Reading a nanobody interface with a DUF493 protein

The target is a DUF493 domain-containing protein from Flavobacteriales, possibly a single domain of it: MEEFEGLKVQLEQTDFPQVYFFKFIVPNKNDNVARVSALYSSDTQVQMKPSSSGKFISMSAKQVMLSADEIISIYKKASAIEGIISL

The starting binder is a nanobody of 121 residues: QVQLVETGGGSVQAGDSLTLSCAASERISSFLAVGWYRQVPGKEREPVAALRIADGYTNYADSVEGRFTISRDNAKNTMYLRMSSLKPEDTAVYYCAAIRLRTGSSLETYWGQGTQVTVSS

The site takes in the target's strand residues Gln18, Val19 and Lys62 through Met65, its loop residues Phe16, Pro17, Ser41, Asp43, Leu66 and Ser67, and Glu70 in a helix. The nanobody begins with CDR2 against Ser41, Val64, Leu66 and Glu70, and CDR3 against Pro17, Gln18, Val19 and Lys62. Numbering runs sequentially along each chain, without an antibody scheme.

All structures and outcomes here are computational predictions, computed rather than measured, and only experiments could confirm them. Each trial makes substitutions in the best nanobody so far, called the parent.

Q: What happens on changing alanine 33 to asparagine in CDR1 and arginine 52 to tyrosine in CDR2?

A: The pair is expected to reduce affinity greatly, and no reliable pose emerges. In the parent, Ala33 only grazes the target's Leu66. Arg52 hydrogen-bonds to the target's Val64 backbone, packs against Val64 and Leu66, and forms a salt bridge with Glu70. Tyrosine has no positive charge to sustain that bridge, a plausible cause, although Asn33 may share the blame. The starting design remains the parent.

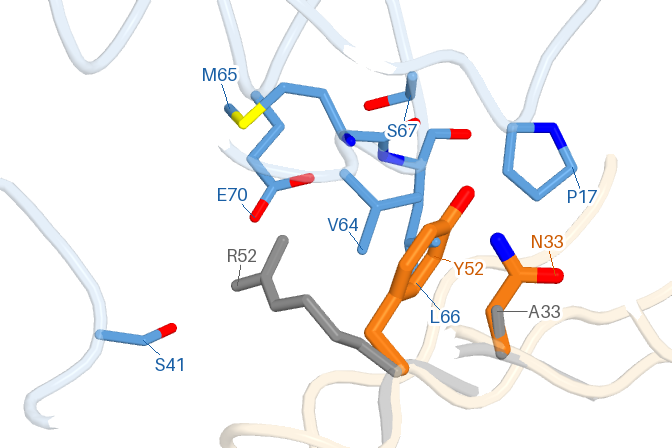
Arginine 52 to tyrosine and alanine 33 to asparagine are laid onto the parent's pose near the target's Pro17, Val64, Leu66 and Glu70, with old side chains gray, new ones orange and target residues blue. The close-ups each come from a single predicted structure, whose polar contacts are dashed; only those that persist from model to model count as bonds in the text.

Q: How does tyrosine 57 to asparagine, in CDR2, fare?

A: It is expected to leave affinity about the same. Tyr57 rests on the target's Leu66 and Glu70, whereas the smaller asparagine only skims them, and the nanobody's Ala50 also loses its packing on Leu66. The ring apparently contributes little despite its contacts. The parent stays.

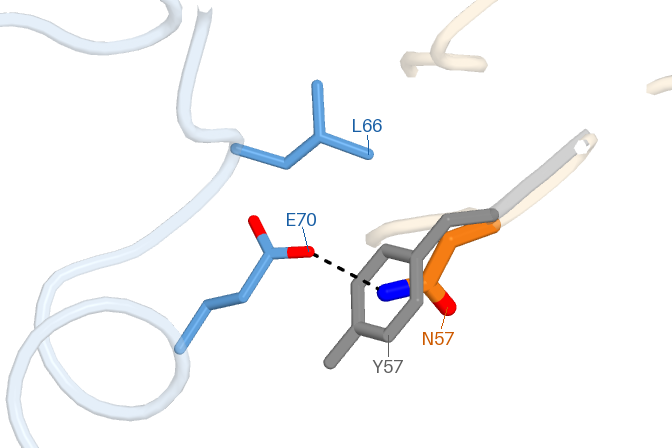
Tyrosine 57 to asparagine is shown with the target's Leu66 and Glu70.

Q: What about serine 105 to lysine, in CDR3?

A: Affinity is expected to fall, and the variant cannot be placed with confidence. Ser105 sits against the target's Val19 and hydrogen-bonds to Lys62. A lysine would probably give up that bond and bring one positive charge close to another. The substitution is dropped.

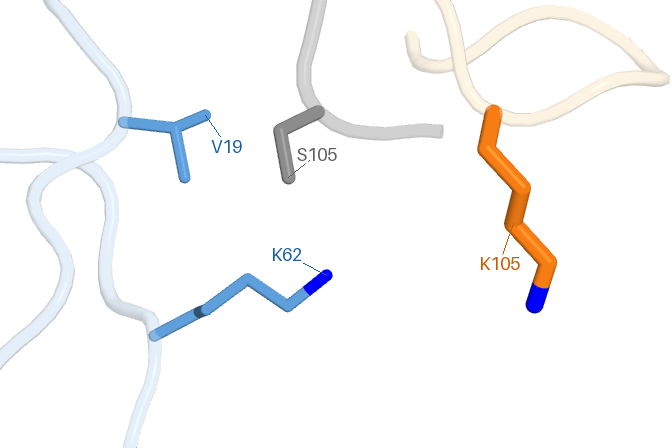
Serine 105 to lysine is laid onto the parent's pose beside the target's Val19 and Lys62.

Q: Suppose we combine tyrosine 57 to isoleucine with glycine 104 to serine, in CDR3?

A: Together they are expected to enhance affinity. Ile57 touches the target's Leu66 and Glu70 more lightly than tyrosine does. Ser104 brushes the target's Val19 and Lys62, where glycine has no steady contact, while the nanobody's Asp55 loses its hydrogen bond to Ser41. These contacts do not readily explain the gain. Serine might restrict a flexible loop, but neither substitution can be credited alone. Both enter the new parent.

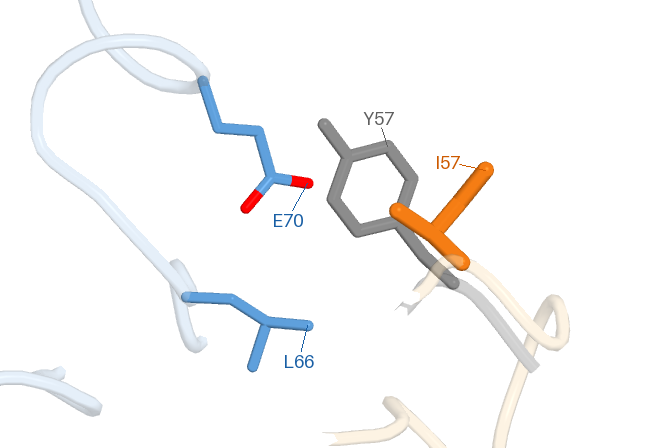
Tyrosine 57 to isoleucine appears next to the target's Leu66 and Glu70.

Q: What follows from aspartate 55 to tyrosine, in CDR2?

A: A large reduction in affinity is expected, with no dependable pose. In this parent, Asp55 packs against the target's Ser41. A short carboxylate suits a polar loop edge, and a bulky ring may not fit there. Asp55 is kept.

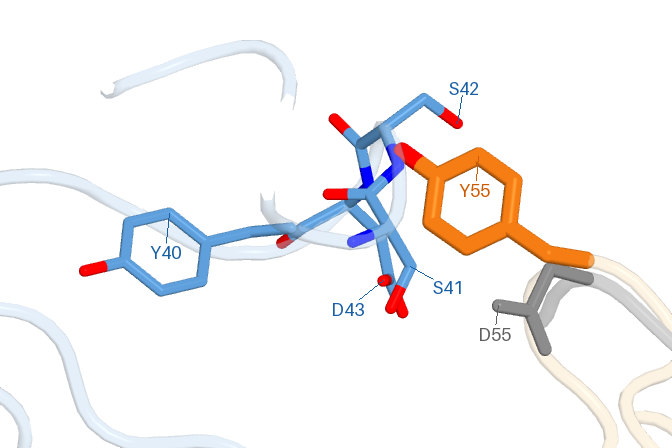
Aspartate 55 to tyrosine is laid onto the parent's pose by the target's Tyr40, Ser41, Ser42 and Asp43.

Q: And leucine 107 to phenylalanine, in CDR3?

A: This is expected to reduce affinity sharply, and the binding arrangement becomes uncertain. Leu107 lies across the target's Pro17, Gln18 and Val19. Phenylalanine is also hydrophobic, so the likely difficulty is the size and shape of its rigid ring. The parent is unchanged.

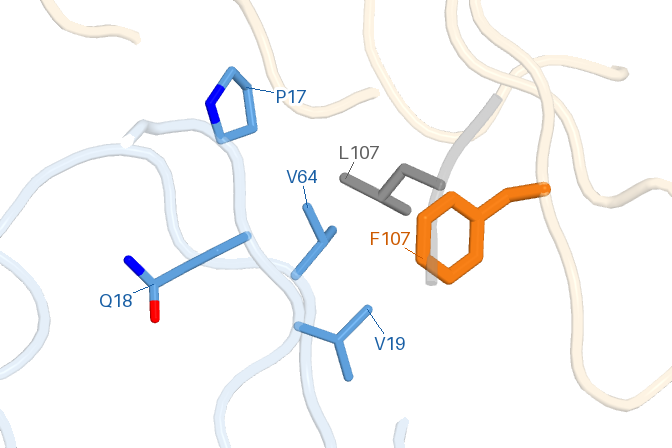
Leucine 107 to phenylalanine is laid onto the parent's pose among the target's Pro17, Gln18, Val19 and Val64.

Q: What does leucine 107 to alanine do?

A: Little change in affinity is expected. Of leucine's three partners on the target, alanine keeps only Val19. Elsewhere, the nanobody's Leu32 gains packing on Val64, and Ala33 on Pro17 and Val64, while Ala50 loses Leu66 and Asp55 loses Ser41. The interface seems to resettle around a smaller side chain more easily than around a larger one. Leu107 stays.

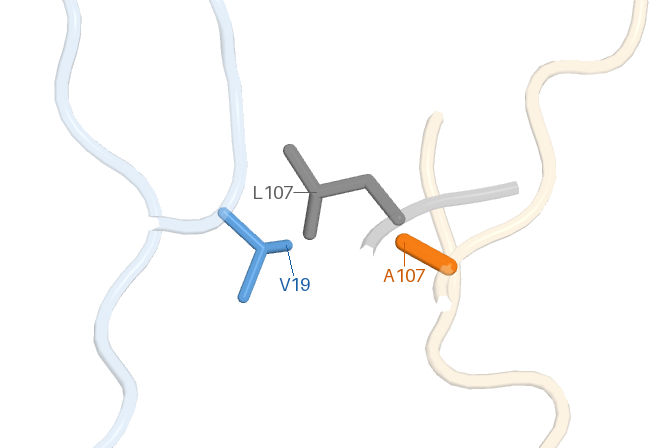
Leucine 107 to alanine is drawn with the target's Val19, the parent laid onto the variant's pose.

Q: Where does serine 105 to leucine take us?

A: It is expected to reduce affinity. In this parent Ser105 only grazes the target's Val19 and Lys62, and leucine does the same, so the contacts leave the loss unexplained. As with lysine, the position may disfavor a longer side chain in place of a small hydroxyl. Serine is retained.

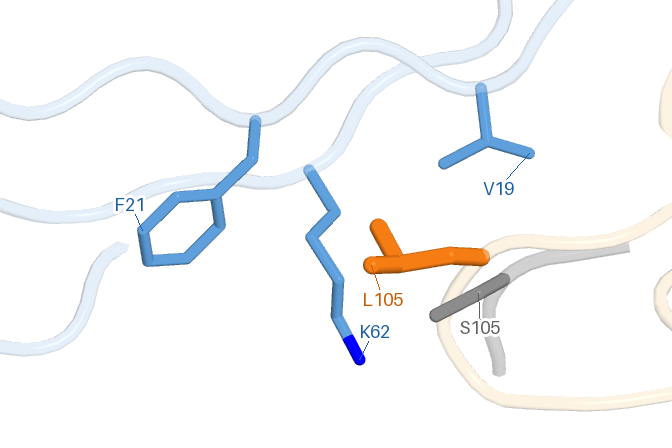
Serine 105 to leucine is shown near the target's Val19, Phe21 and Lys62.

Q: What is the effect of leucine 101 to valine, in CDR3?

A: Expected affinity drops steeply, and no trustworthy pose is found. Leu101 makes only glancing contact with the target's Val19, which hardly accounts for such a loss. Valine branches closer to the backbone and might disturb the loop's shape. The parent stands.

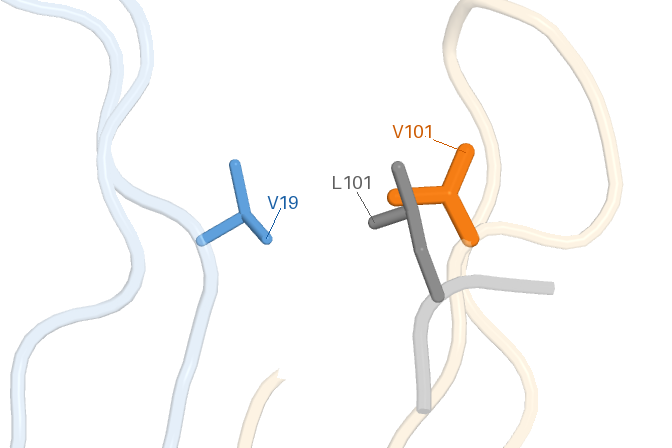
Leucine 101 to valine appears beside the target's Val19.

Q: How about isoleucine 57 to valine together with serine 104 to aspartate?

A: These are expected to reduce affinity severely, leaving the pose in doubt. In the parent, Ile57 lightly touches the target's Leu66 and Glu70, and Ser104 lightly touches Val19 and Lys62. Since position 57 tolerates asparagine, suspicion leans toward Asp104, but this trial cannot separate them. Neither is kept.

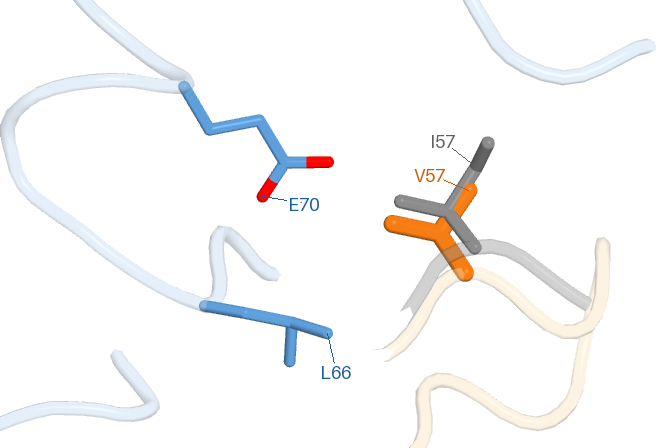
Isoleucine 57 to valine is shown with the target's Leu66 and Glu70.

Q: What comes of asparagine 59 to leucine, in CDR2, with serine 105 to tyrosine?

A: A major loss of affinity is expected, without a convincing pose. Asn59 packs on the target's Leu66, and Ser105 skims Val19 and Lys62. Tyrosine would fit the pattern of larger residues faring poorly at 105, though removing the amide at 59 could matter too. Both are discarded.

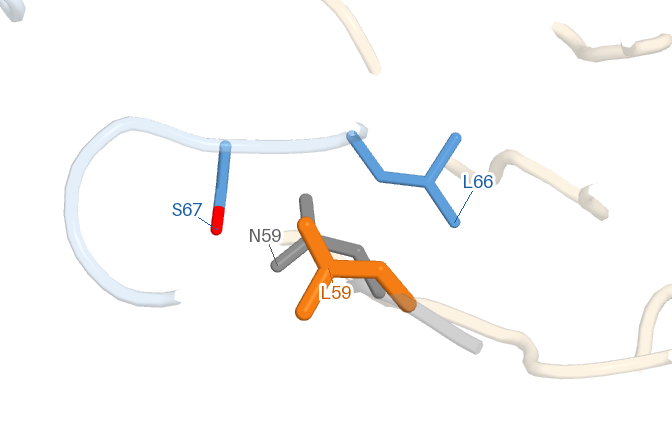
Asparagine 59 to leucine is drawn by the target's Leu66 and Ser67.

Q: Now consider arginine 52 to asparagine with serine 105 to asparagine. What results?

A: The combination is expected to reduce affinity greatly, and its placement is unreliable. Asparagine is neutral and probably too short to span the target's Val64, Leu66 and Glu70 as Arg52 does. Ser105 has only faint contacts with Val19 and Lys62, yet replacing it alone has proved costly, so both substitutions may contribute. The parent holds.

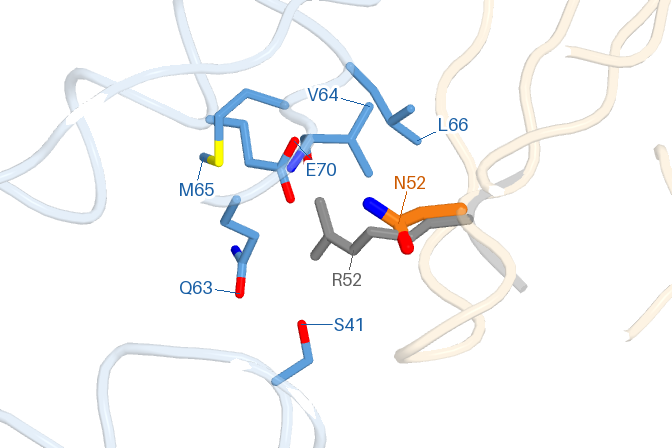
Arginine 52 to asparagine is laid onto the parent's pose near the target's Ser41, Val64, Leu66 and Glu70.

Q: What happens with leucine 32 to glutamate, in CDR1?

A: It is expected to enhance affinity greatly. Leu32 only grazes the target's Val64, whereas Glu32 packs against it, presumably through the nonpolar part of its side chain. Elsewhere on the nanobody, Asp55 regains its hydrogen bond to Ser41, Ser104 forms one to Lys62, and Leu107 reaches Val64. Glutamate shows no salt bridge of its own, so the benefit may come from better seating of the whole interface. This variant becomes the parent.

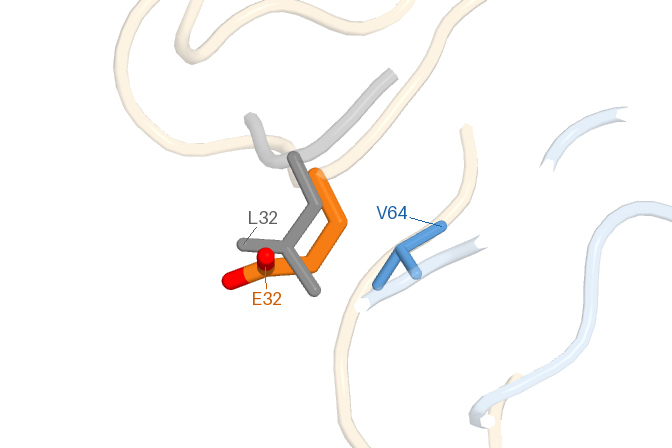
Leucine 32 to glutamate is shown with the target's Val64.

Q: How does isoleucine 99 to phenylalanine, in CDR3, turn out?

A: Affinity is expected to rise. Both side chains pack on the target's Pro17, and the nanobody's Ala33 now does so too. Aromatic faces often stack well against proline rings, which may explain the advantage. Phe99 is carried forward.

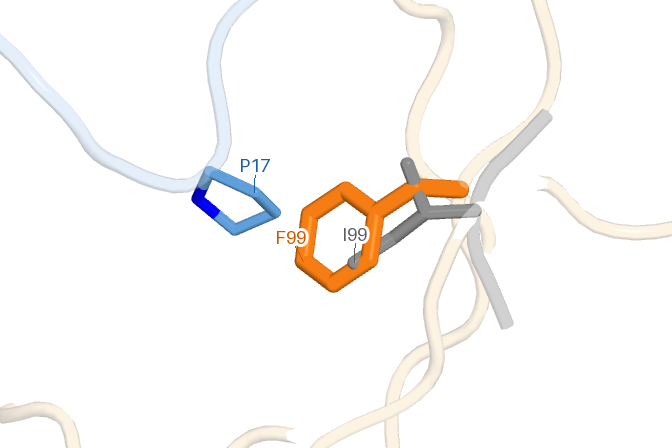
Isoleucine 99 to phenylalanine appears beside the target's Pro17.

Q: What about leucine 51 to methionine, in CDR2, with serine 104 to aspartate?

A: The pair is expected to reduce affinity. Position 51 only brushes the target's Leu66 either way. Ser104 hydrogen-bonds to the target's Lys62, but Asp104 makes no steady contact, despite its complementary charge. That lost bond is a plausible cause, although Met51 is not cleared. The parent is retained.

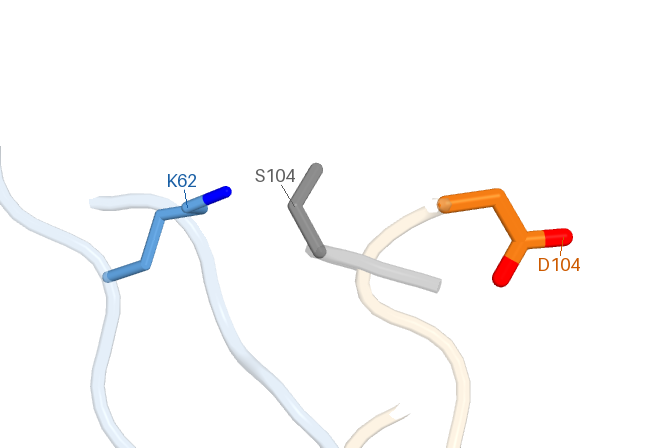
Serine 104 to aspartate is drawn with the target's Lys62.

Q: And glutamate 32 to glycine with leucine 51 to glutamine?

A: Lower affinity is expected. Gly32 keeps only a trace of glutamate's contact with the target's Val64, and Gln51 skims Leu66 as leucine does. The nanobody's Ser104 also loses its bond to Lys62. This reverses part of what arrives with Glu32, suggesting a role for that side chain without isolating it. Neither substitution is adopted.

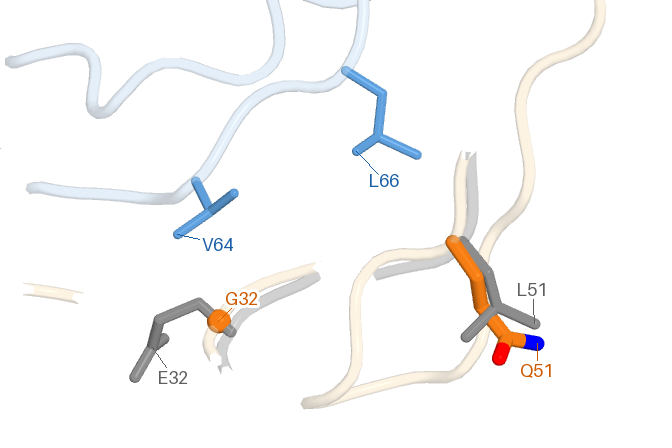
Glutamate 32 to glycine and leucine 51 to glutamine are shown with the target's Val64 and Leu66.

Q: What if we pair asparagine 59 to leucine with phenylalanine 99 to methionine?

A: They are expected to reduce affinity by a large margin. Leu59 still packs on the target's Leu66, and Met99 on Pro17, so the contacts do not reveal why. Losing the ring at 99 or the amide at 59 may be responsible. Both pairs containing Leu59 fare badly, but it is never tried alone. The parent stays.

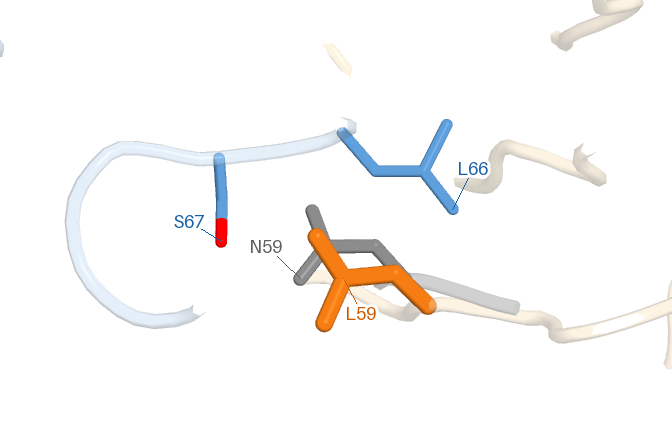
Asparagine 59 to leucine appears next to the target's Leu66 and Ser67.

Q: What does aspartate 55 to phenylalanine bring?

A: Here affinity is expected to fall sharply, and the pose is unresolved. Asp55 both packs against the target's Ser41 and hydrogen-bonds to it. Phenylalanine cannot make that bond, and since tyrosine also fares poorly despite its hydroxyl, bulk or lost charge probably matters too. Asp55 remains.

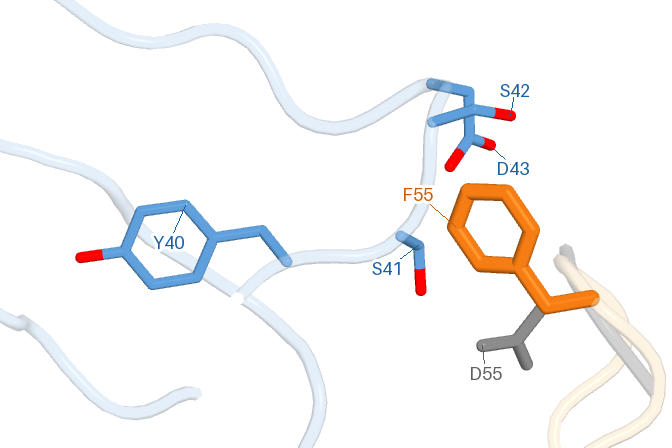
Aspartate 55 to phenylalanine is laid onto the parent's pose by the target's Tyr40, Ser41, Ser42 and Asp43.

Q: How does isoleucine 57 to phenylalanine compare?

A: Affinity is expected to hold roughly steady. The ring packs on the target's Leu66 and Glu70, which isoleucine only skims. As the earlier asparagine suggests, the amount of contact here seems to matter little. Ile57 is kept.

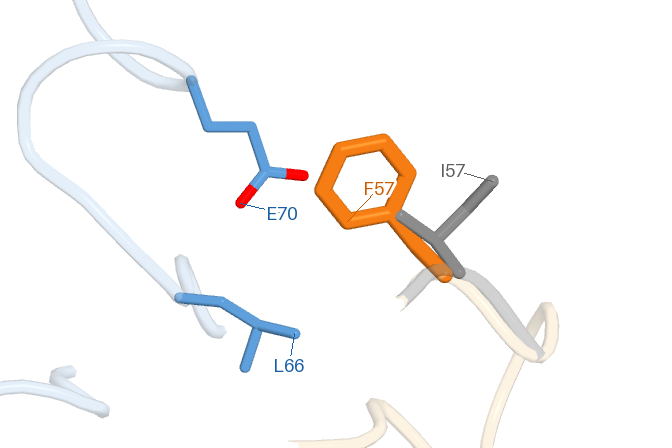
Isoleucine 57 to phenylalanine is shown with the target's Leu66 and Glu70.

The best design overall carries leucine 32 to glutamate, tyrosine 57 to isoleucine, isoleucine 99 to phenylalanine and glycine 104 to serine. Its interface is confidently predicted, and its expected affinity is far above that of the start. Its sequence is: QVQLVETGGGSVQAGDSLTLSCAASERISSFEAVGWYRQVPGKEREPVAALRIADGITNYADSVEGRFTISRDNAKNTMYLRMSSLKPEDTAVYYCAAFRLRTSSSLETYWGQGTQVTVSS

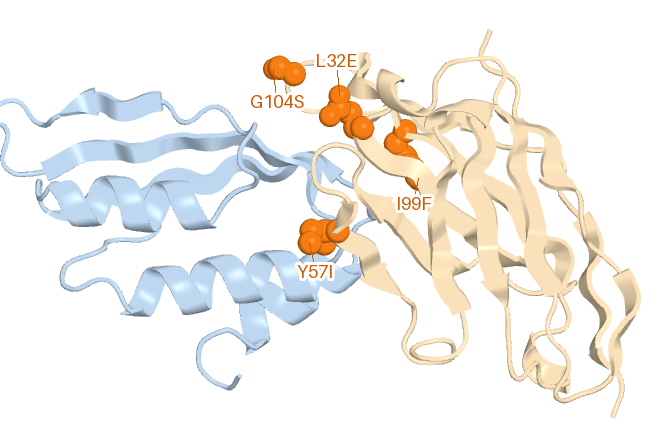
The whole final complex has the target in pale blue and the nanobody in pale orange, with side chains that differ from the start as orange spheres.

So what does this target want from a binder? The predictions favor nonpolar packing supported by well-placed polar groups. The nanobody's Arg52 supplies reach and positive charge, joining the target's Val64 backbone, Leu66 and Glu70. Glu32 packs on Val64, and Asn59 on Leu66. The target's Pro17 favors an aromatic ring at 99, with Ala33 alongside, while Leu107 covers Pro17 through Val19 and Val64. Short polar side chains supply hydrogen bonds, from Asp55 to the target's Ser41 and from Ser104 and Ser105 to Lys62, and the framework's Tyr37 bonds to the target's Phe16 backbone.

The predictions argue against aromatic rings at 55, phenylalanine at 107, lysine or leucine at 105, and valine at 101. Replacing Arg52, or introducing Leu59 or Asp104, also looks unfavorable, though that evidence comes only from paired substitutions. Position 57 appears permissive, and adding contact there brings no predicted gain.